# Mutational analysis of a computed minibinder against a TIM-barrel domain protein

Target, a TIM-barrel domain-containing protein from Rhodospirillales: MTSLSSWRIVPRRNRLSRVSAAPQQFLTLSAPLQHDSLPPEVALLLPNQDGVRALIPALRTVTIKSNGPLGLGLFLADPFFVVDHRIDAIKQAGITWVTNLPSVTQYDDSIALQLSEVQFNLNRELERLASFKMAGFHIAVTVTDAAGSVEACRIDPEFLIVLPHVGDFGAGFPSFRQRGAAIDAIARATKEVQWTGGIYGLGTAIEAESESLWPDALDGLICRPQVYTQDPH

Starting design, a 79-residue helical minibinder: DIEKEFDEVLKELDELIDKAKKELKKNGDKDEKLKKKYQALVLARAQANVIQKFKKKIDKKSFKKFKKEFEYVIDKVQQ

A model of the two together, with the target as the first chain:
């Protein structure tokens, strides 16, 4: 009924001093819709009728014996999500990291302006992430541009996840050159405010095998999501 | 046709948004239930704009599924 998607984290092997303990993966609720015709990064931004109700049952499918720290990505602009009501279940699933994944900042500028009129913006996501941090979670912040990355630094996340905007998928999966431009801008902006955390960019499984091709600013990749595979029944 | 039926759902979203906005203006912004209803409708309408950007890549089966998701949001916010 309800499934999870897995976003594998691949740290850069050649930067041990900047690669801290990170989750092995972030889990997100899967969109209930087939997304063969949509990129999964876009499909996760669409309505999910069972999102709030699906979280607890989905967390029961998580293996407590994972091979490392496990993260949960949440759509933190969801008006029906209440942080305090979910903390215990999330901890009991063995999850120690939280991020805003997907993020409202992934919407194109015109859509983001509409959402900001009703306070669906990065600031709202940051407030909810700060609540998770106070509850003892490690946090990462998903951002799409330099301005958002500077705002994100105010809550001192351990790393940033850099995703493209929805519109960047219009002509297919955006090239590493296109994704790299935003990553480089974010690295410069966060350095100017003296933030020293890690920067992880969206990547493919093939790109994860070729570190020499990664923009210099990356500390790792977050791989495009795949359906989380449960043990056989 | 499914695109026309989807457009009808979007029209209903727009009407509900206008109504909720007028009620918030009339009653002030301290009605938290109405504010959340308005916020959910605005979010759903923005999400529909994403689907419209990708509509040439979406088959009719997927359009029908998206329509059901938006109808669910409409029903949920009216509870």
């Amino acid at each position: 009924m309800t499934s999870l998607s897995s976003w594998r984290i691949v740290p850069r092997r050649n930067r041990l001093s900047r690669v801290s303990a990170a989750p092995q993966q972030f889990l997100t609720l899967s969109a209930p819709l087939q997304h063969d015709s949509l990129p999964p990064e876009v499909a996760l931004l669409l309505p999910n009728q069972d999102g709030v109700r699906a979280l607890i049952p989905a967390l029961r499918t998580v293996t407590i014996k994972s091979n490392g720290p496990l993260g949960l990505g949440l759509f933190l602009a969801d008006p029906f999500f209440v942080v305090d009501h979910r903390i215990d279940a999330i901890k009991q699933a063995g999850i120690t990291w939280v991020t805003n994944l997907p993020s409202v900042t992934q919407y194109d500028d015109s859509i983001a302006l509409q959402l900001s009129e009703v306070q669906f913006n990065l600031n709202r996501e940051l407030e909810r992430l700060a609540s998770f941090k106070m509850a003892g979670f490690h946090i990462a912040v998903t951002v799409t541009d330099a301005a958002g990355s500077v705002e994100a630094c105010r809550i001192d996340p351990e790393f940033l996840i850099v995703l493209p905007h929805v519109g960047d998928f219009g002509a297919g999966f955006p090239s590493f050159r296109q994704r790299g431009a935003a990553i480089d801008a974010i690295a410069r902006a966060t350095k100017e405010v003296q933030w020293t955390g890690g920067i992880y960019g969206l990547g493919t499984a093939i790109e994860a095998e070729s570190e020499s091709l990664w923009p210099d600013a990356l500390d790792g990749l977050i791989c495009r999501p795949q359906v989380y595979t449960q043990d056989p029944h | 046709d499914i695109e026309k039926e989807f457009d009808e759902v979007l029209k209903e979203l727009d009407e509900l948004i206008d109504k909720a906005k007028k009620e918030l203006k009339k009653n002030g912004d301290k009605d938290e239930k109405l504010k959340k209803k308005y916020q959910a409708l605005v979010l759903a309408r923005a999400q529909a704009n994403v689907i419209q950007k990708f509509k040439k890549k979406i088959d009719k089966k997927s359009f029908k599924k998206f329509k059901k998701e938006f109808e669910y949001v409409i029903d949920k916010v009216q509870q």

The site combines helical and loop segments of the target. Its helices offer a largely greasy surface that includes Val42, Leu45, Leu115, Val118, Val166 and Phe169. The loops add Leu33, Leu38, Leu46, Pro47, Phe75, Phe80, Tyr107 and Phe120. Polar and charged groups lie among them, notably Asp36, Asp108 and Glu117, along with exposed backbone.

The starting design meets this surface mainly with its second and third helices. On helix 2, Leu43 rests against the target's Phe75, Leu115 and Phe120, while Phe54 reaches Leu38, Val42, Val166, Phe169 and Gly170. Lys53 forms a salt bridge with Asp108. On helix 3, Phe66 covers Leu33, Leu38 and Leu46.

All structures and binding effects described here come from a prediction model, not from laboratory tests. Each variant is compared with the reference, the best design so far, which is at first the starting design.

## 1. Gln39, Lys57 and Tyr72

This variant carries histidine in place of Gln39 on helix 2, phenylalanine in place of Lys57 in the following loop, and arginine in place of Tyr72 on helix 3. The predicted effect is neutral, and the reference stays. Gln39 bonds through its side chain to the backbone of the target's Val118 and touches Phe120; His39 touches both residues but loses the hydrogen bond. Lys57 gives up its bond to the Gly170 backbone, while the backbone of Phe57 bonds to Ser37. Arg72 still touches Gln49, though the binder's Glu69 no longer bonds to the backbone there. Gains and losses may roughly cancel.

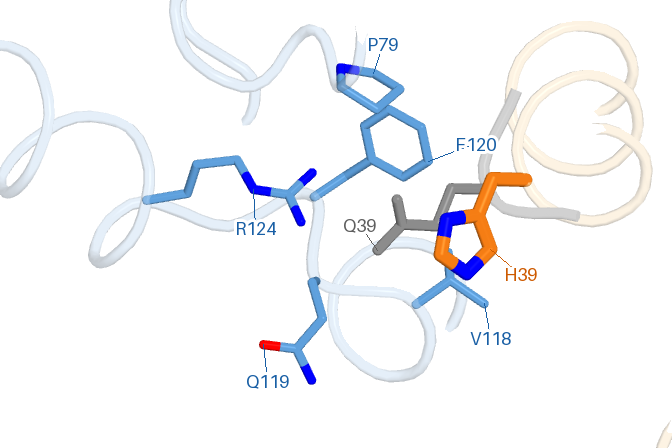
Histidine in place of Gln39, with the old side chain in gray, the new one in orange and the target's Pro79, Val118, Gln119, Phe120 and Arg124 in blue. Dashes in these pictures mark polar contacts in a single prediction; some don't hold up in repeat predictions, and the text doesn't count them.

## 2. Gln47 and Phe54

Here tyrosine stands in place of Gln47 and asparagine in place of Phe54, both on helix 2. The variant ranks lower than the reference, which is kept. Gln47 touches the target's Leu46 and Pro47 and bonds to the backbone of Leu45. Tyr47 loses that bond but touches Leu45, Leu46, Pro47 and Tyr107. At position 54, contact shrinks from five target residues to Leu38 alone. A plausible reason is that small, polar asparagine covers this greasy area poorly, although the two mutations are not tested apart.

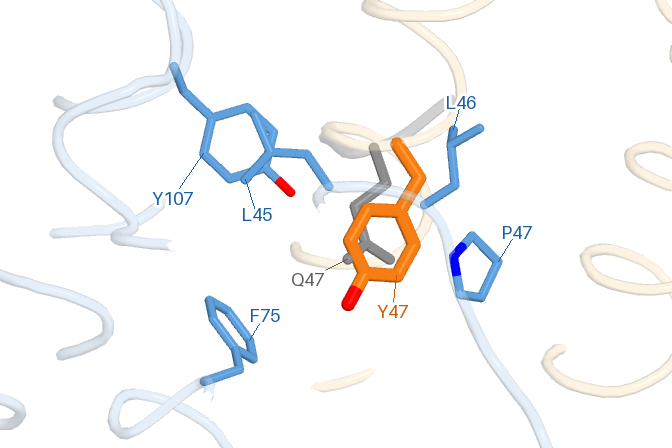
Tyrosine in place of Gln47, shown with the target's Leu45, Leu46, Pro47, Phe75 and Tyr107.

## 3. Leu43 and Gln47

The mutations are aspartate in place of Leu43 and methionine in place of Gln47, one helical turn apart on helix 2. This variant is predicted to bind far more weakly, so the reference does not change. In the reference, Leu43 lies against the target's Phe75, Leu115 and Phe120. The model does not place the variant reliably, so no new contacts can be read for either residue. Putting a negative charge where leucine met three hydrophobic residues is a likely problem, but the share due to methionine is unknown.

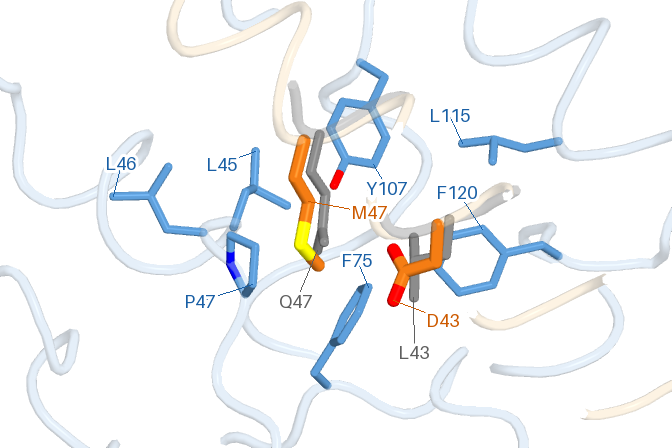
Aspartate in place of Leu43 and methionine in place of Gln47, shown with the target's Leu45, Leu46, Pro47, Phe75, Tyr107, Leu115 and Phe120.

## 4. Gln47 and Val77

Glutamate replaces Gln47 on helix 2, and leucine replaces Val77 near the end of helix 3. The variant is expected to bind about as well as the reference, which remains in place. Glu47 keeps the contacts with the target's Leu46 and Pro47 but not the hydrogen bond to the Leu45 backbone. Residue 77 has no lasting contact with the target in either form. Elsewhere, the binder's Ala46 gains contact with Tyr107, and Glu69 loses its bond to the Gln49 backbone. The retained contacts at position 47 may explain the small net change.

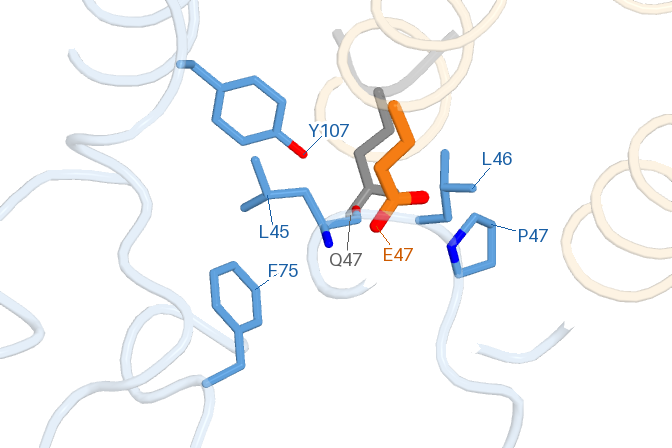
Glutamate in place of Gln47, shown with the target's Leu45, Leu46, Pro47, Phe75 and Tyr107.

## 5. Leu43, Lys53 and Ser62

This variant has tyrosine in place of Leu43 and methionine in place of Lys53 on helix 2, with aspartate in place of Ser62 at the start of helix 3. It ranks higher and becomes the new reference, carrying all three mutations forward. Tyr43 keeps leucine's contacts with the target's Phe75, Leu115 and Phe120, and adds contact and a hydrogen bond with Tyr107. Met53 gives up the salt bridge with Asp108 and touches Val166 and Gly167 instead. Asp62 bonds to the backbone of Gln34 and touches Leu33, where Ser62 only grazed the loop. Tyrosine's mix of aromatic and polar character probably suits position 43, but the gain belongs to the set.

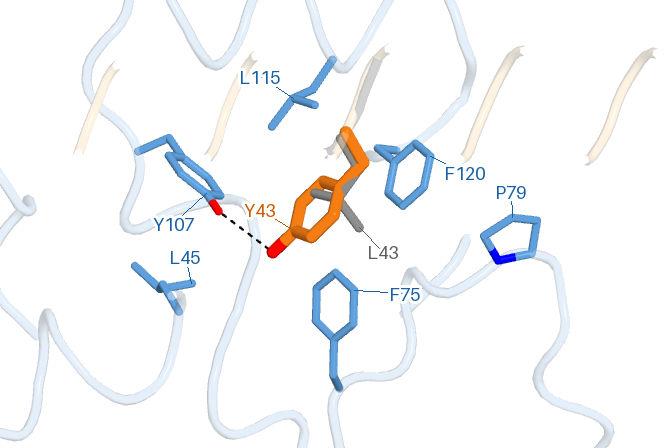
Tyrosine in place of Leu43, shown with the target's Leu45, Phe75, Pro79, Tyr107, Leu115 and Phe120.

## 6. Gln39 and Met53

Threonine is introduced in place of Gln39 and arginine in place of Met53, both on helix 2. The predicted effect is positive, and this variant becomes the reference. Gln39 had bonded to the backbone of the target's Val118 and to Gln119; Thr39 makes neither bond, but touches Pro79 and Val118. Arg53 forms a salt bridge with Asp108 and keeps contact with Gly167, though not Val166. Around them, the binder's Val42 moves from Val118 to Gln114 and Leu115. The restored pairing of opposite charges may help, although threonine's contribution cannot be separated from it.

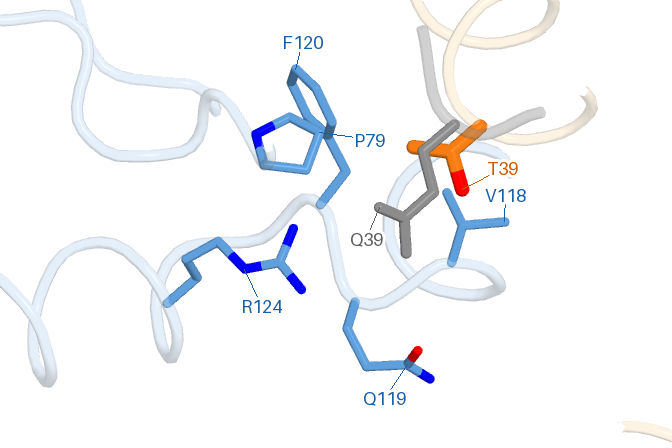
Threonine in place of Gln39, shown with the target's Pro79, Val118, Gln119, Phe120 and Arg124.

## 7. Lys21, Asp59 and Phe66

The three mutations are arginine in place of Lys21 on helix 1, asparagine in place of Asp59 in the loop, and valine in place of Phe66 on helix 3. Together they give a variant expected to be a weaker binder, and the reference stands. Two of the sites gain contacts: Arg21 forms a salt bridge with the target's Glu117, and Asn59 bonds to Ser37 through both backbone and side chain. Position 66 loses ground, since phenylalanine touches Pro32, Leu33, Leu46 and Pro47 but valine only Leu33. The smaller side chain may outweigh the polar gains.

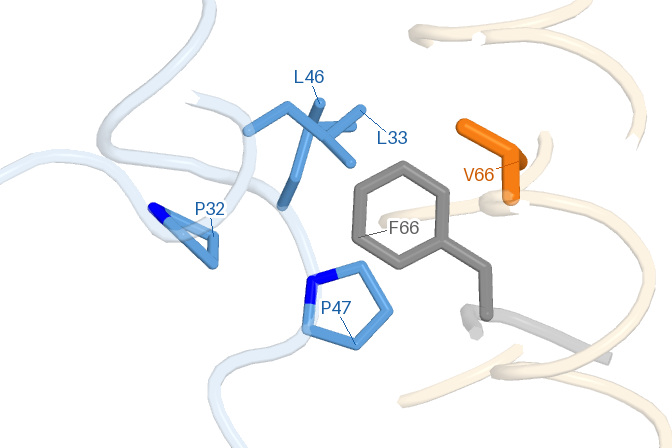
Valine in place of Phe66, shown with the target's Pro32, Leu33, Leu46 and Pro47.

## 8. Lys36 and Ile58

Tyrosine takes the place of Lys36 on helix 2, and methionine that of Ile58 in the loop. The variant ranks level with the reference, which is retained. Tyr36 settles against the target's Phe80, which Lys36 merely grazes. Met58 keeps isoleucine's contact with Leu38 and adds Leu46. Against these gains, the binder's Ala46 loses Leu115, Asn49 loses Ile111, and Asp62 exchanges its bond to the Gln34 backbone for one to His35. Both new side chains preserve hydrophobic contact, which fits the lack of a clear change.

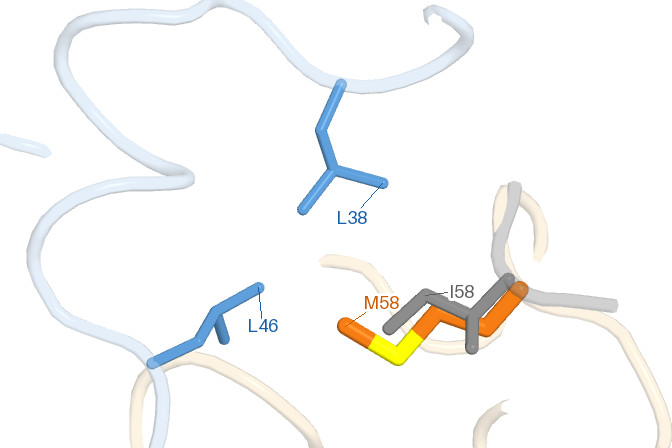
Methionine in place of Ile58, shown with the target's Leu38 and Leu46.

## 9. Gln47 and Lys65

This variant combines tyrosine in place of Gln47 on helix 2 with tryptophan in place of Lys65 on helix 3. It is predicted to bind far more weakly, and the reference is unchanged. Tyr47 touches the target's Leu46 as well as Pro47, the only one of the two that Gln47 reaches. Trp65 touches Pro32 and Leu33 but lacks lysine's bond to the Pro32 backbone. Nearby on helix 3, the binder's Phe66 loses Pro32 and Phe70 loses Pro47. These modest shifts do not account for so large a drop.

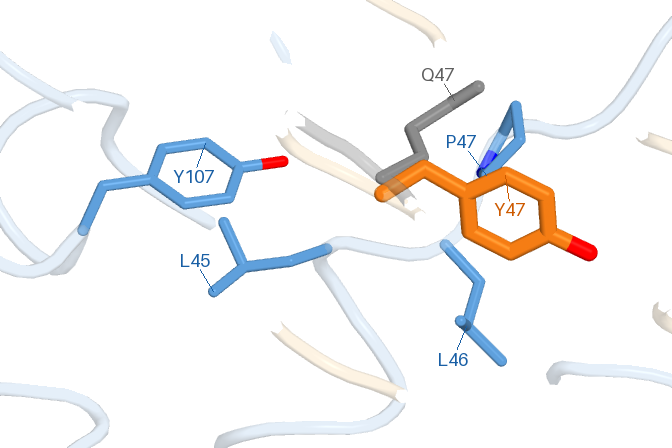
Tyrosine in place of Gln47, shown with the target's Leu45, Leu46, Pro47 and Tyr107.

## 10. Val50 and Lys61

Threonine replaces Val50 on helix 2, and phenylalanine replaces Lys61 on helix 3. The predicted effect is strongly negative, leaving the reference as it was. Val50 touches the target's Leu46 and Tyr107, whereas Thr50 keeps only Leu46. Lys61 rests against Gln34, but Phe61 finds no lasting contact. The whole binder shifts, and Asp62 loses its contacts with Leu33 and Gln34, including the bond to the Gln34 backbone. Threonine is more polar than valine and may suit this greasy spot less well, but the exposed phenylalanine could matter equally.

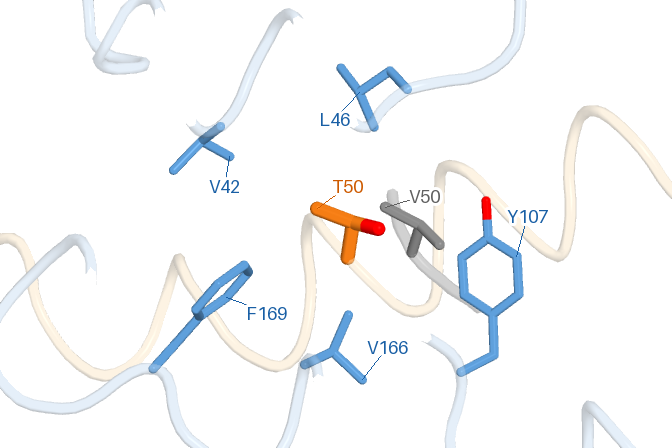
Threonine in place of Val50, shown with the target's Val42, Leu46, Tyr107, Val166 and Phe169.

## 11. Ala48 and Glu69

The mutations are asparagine in place of Ala48 on helix 2 and alanine in place of Glu69 on helix 3. This variant ranks lower, so the reference is kept. Residue 48 has no lasting contact with the target before or after. Glu69 only grazes Pro47, Asn48 and Gln49, while Ala69 sits more firmly against Pro47 and Gln49. The binder's Tyr43 also gains Tyr107, though Ile51 loses Leu46. The contacts, on balance, do not explain the result.

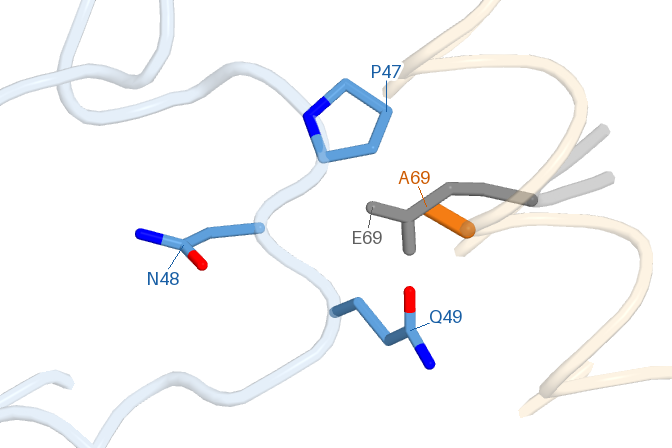
Alanine in place of Glu69, shown with the target's Pro47, Asn48 and Gln49.

## 12. Ala46 and Lys57

Leucine is placed at position 46 of helix 2 instead of alanine, and phenylalanine in place of Lys57 in the loop. The variant is predicted to bind more tightly and becomes the reference. Leu46 touches the target's Pro47 and Tyr107, where Ala46 touched Tyr107 and Leu115. Phe57 covers Ala171 and Gly172, replacing lysine's contact with Leu38 and its backbone bond to Ser37. The binder also shifts: Lys25 gains a salt bridge with Glu117, and Lys35 reaches Pro79 and Phe80. Added hydrophobic bulk may favor the new placement, but the pair is not resolved into separate effects.

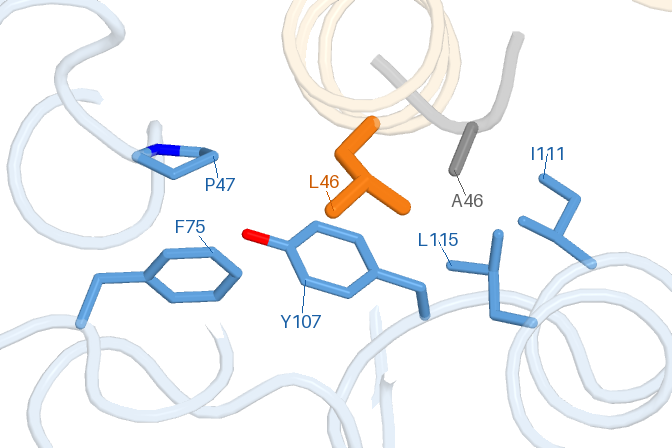
Leucine in place of Ala46, shown with the target's Pro47, Phe75, Tyr107, Ile111 and Leu115.

## 13. Leu46 and Lys56

Tyrosine now stands in place of Leu46 on helix 2, with phenylalanine in place of Lys56 near the helix end. The variant ranks far lower, and the reference remains. Leu46 had touched the target's Pro47 and Tyr107; Tyr46 has no lasting contact, and neither does Phe56, where lysine only grazed Gly170. The binder moves again, losing the salt bridge from Lys25 to Glu117 and the contacts of Lys35 with Pro79 and Phe80. Tyrosine is larger and more polar than leucine, and may not be accommodated here.

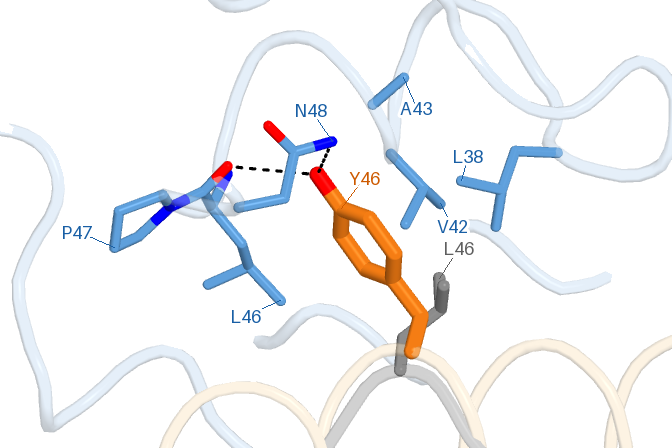
Tyrosine in place of Leu46, with the old binder laid onto the new pose and the target's Leu38, Val42, Ala43, Leu46, Pro47 and Asn48 shown.

## 14. Val42, Arg53 and Ile58

This variant brings together glycine in place of Val42 and leucine in place of Arg53, both on helix 2, and lysine in place of Ile58 in the loop. It is expected to be a far weaker binder, so the reference is retained. Val42 touches the target's Leu115 and Phe120, and Ile58 touches Leu38. Arg53 pairs with Asp108 while also touching Val166, Gly167 and Phe169. The variant has no dependable predicted placement, so its contacts cannot be compared. Losing hydrophobic bulk at 42 and charge at 53 are both plausible causes, as is adding charge at 58.

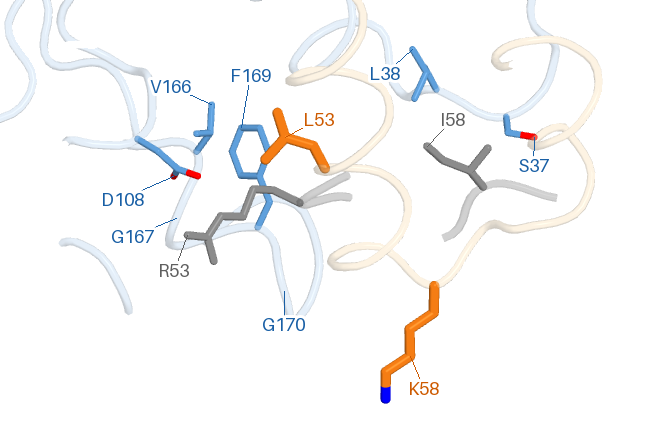
Leucine in place of Arg53 and lysine in place of Ile58, with the variant laid onto the earlier design's pose and the target's Ser37, Leu38, Asp108, Val166, Gly167, Phe169 and Gly170 shown.

## 15. Lys21 and Val42

Valine is substituted for Lys21 on helix 1, and leucine for Val42 on helix 2. The predicted effect is negative, and the reference holds. Val21 still touches the target's Glu117 but cannot form lysine's salt bridge with it. Leu42 keeps the contacts with Leu115 and Phe120. Elsewhere, the binder's Gln47 loses contact with Pro47 and its bond to Gln49, while Asp18 gains a bond to Gln114. The missing charge pair is a likely contributor, though the leucine may also play a part.

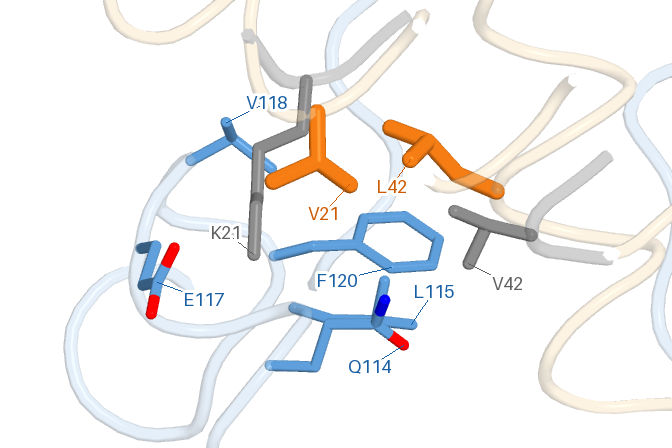
Valine in place of Lys21 and leucine in place of Val42, shown with the target's Gln114, Leu115, Glu117, Val118 and Phe120.

## 16. Lys36 and Asp62

Isoleucine replaces Lys36 on helix 2, and serine replaces Asp62 on helix 3. This variant is predicted to bind more weakly than the reference, which is not replaced. Ile36 keeps lysine's contact with the target's Phe80. Asp62 touches His35 and bonds to Ser37 and to the backbone of Asp36 and Ser37, despite lying close to the like charge of Asp36. Ser62 has no lasting contact. Its shorter, uncharged side chain probably cannot replace those bonds, although isoleucine's effect is not isolated.

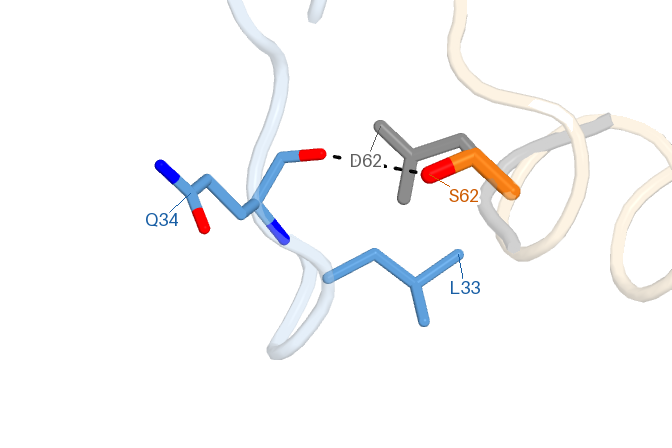
Serine in place of Asp62, with the old binder laid onto the new pose and the target's Leu33 and Gln34 shown.

## Final design

The best design is the variant from section 12. It differs from the starting design by Thr39, Tyr43, Leu46, Arg53, Phe57 and Asp62, and is predicted to bind far more tightly.

Final design: DIEKEFDEVLKELDELIDKAKKELKKNGDKDEKLKKKYTALVYARLQANVIQRFKKFIDKKDFKKFKKEFEYVIDKVQQ

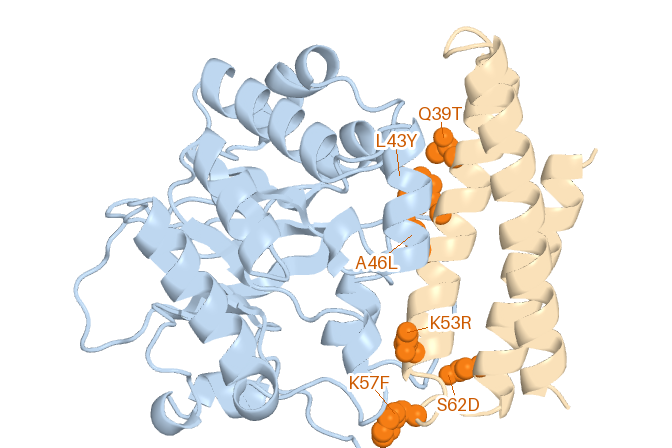
The whole final complex, with the target in pale blue, the binder in pale orange and the side chains that differ from the starting design as orange spheres.

## What this target wants from a binder

The predictions favor a helix 2 that is mostly hydrophobic where it faces the target, with a few well-placed polar groups. Because every variant combines mutations, these lessons describe tendencies rather than isolated effects.

Position 43 favors tyrosine, which in the final model touches Phe75 and bonds to Asp78; aspartate appears only in a variant that fares far worse. Position 46 favors leucine near Pro47 and Tyr107, while tyrosine accompanies a large loss. Valine is the best choice seen at positions 42 and 50, and phenylalanine at 54 and 66, where smaller or more polar replacements coincide with weaker predictions. At 58, isoleucine and methionine look interchangeable, but lysine is best avoided.

Charge helps where it has a partner. Arginine at 53 can pair with Asp108, though methionine also appears there in an improved variant, so the salt bridge is not strictly required. A basic residue at 21 can pair with Glu117, and aspartate at 62 can bond to the loop around Ser37. Position 47 accepts glutamine or glutamate; the variants with tyrosine or methionine there all fare worse, always with a second mutation. Phenylalanine at 57 is neutral in one combination and part of a gain in another, so its value seems to depend on its surroundings.

The main things to avoid are polar or undersized side chains against the greasy surface, bulky ones where the fit is tight, and the loss of paired charges. More contacts alone do not guarantee a better prediction, as several variants show.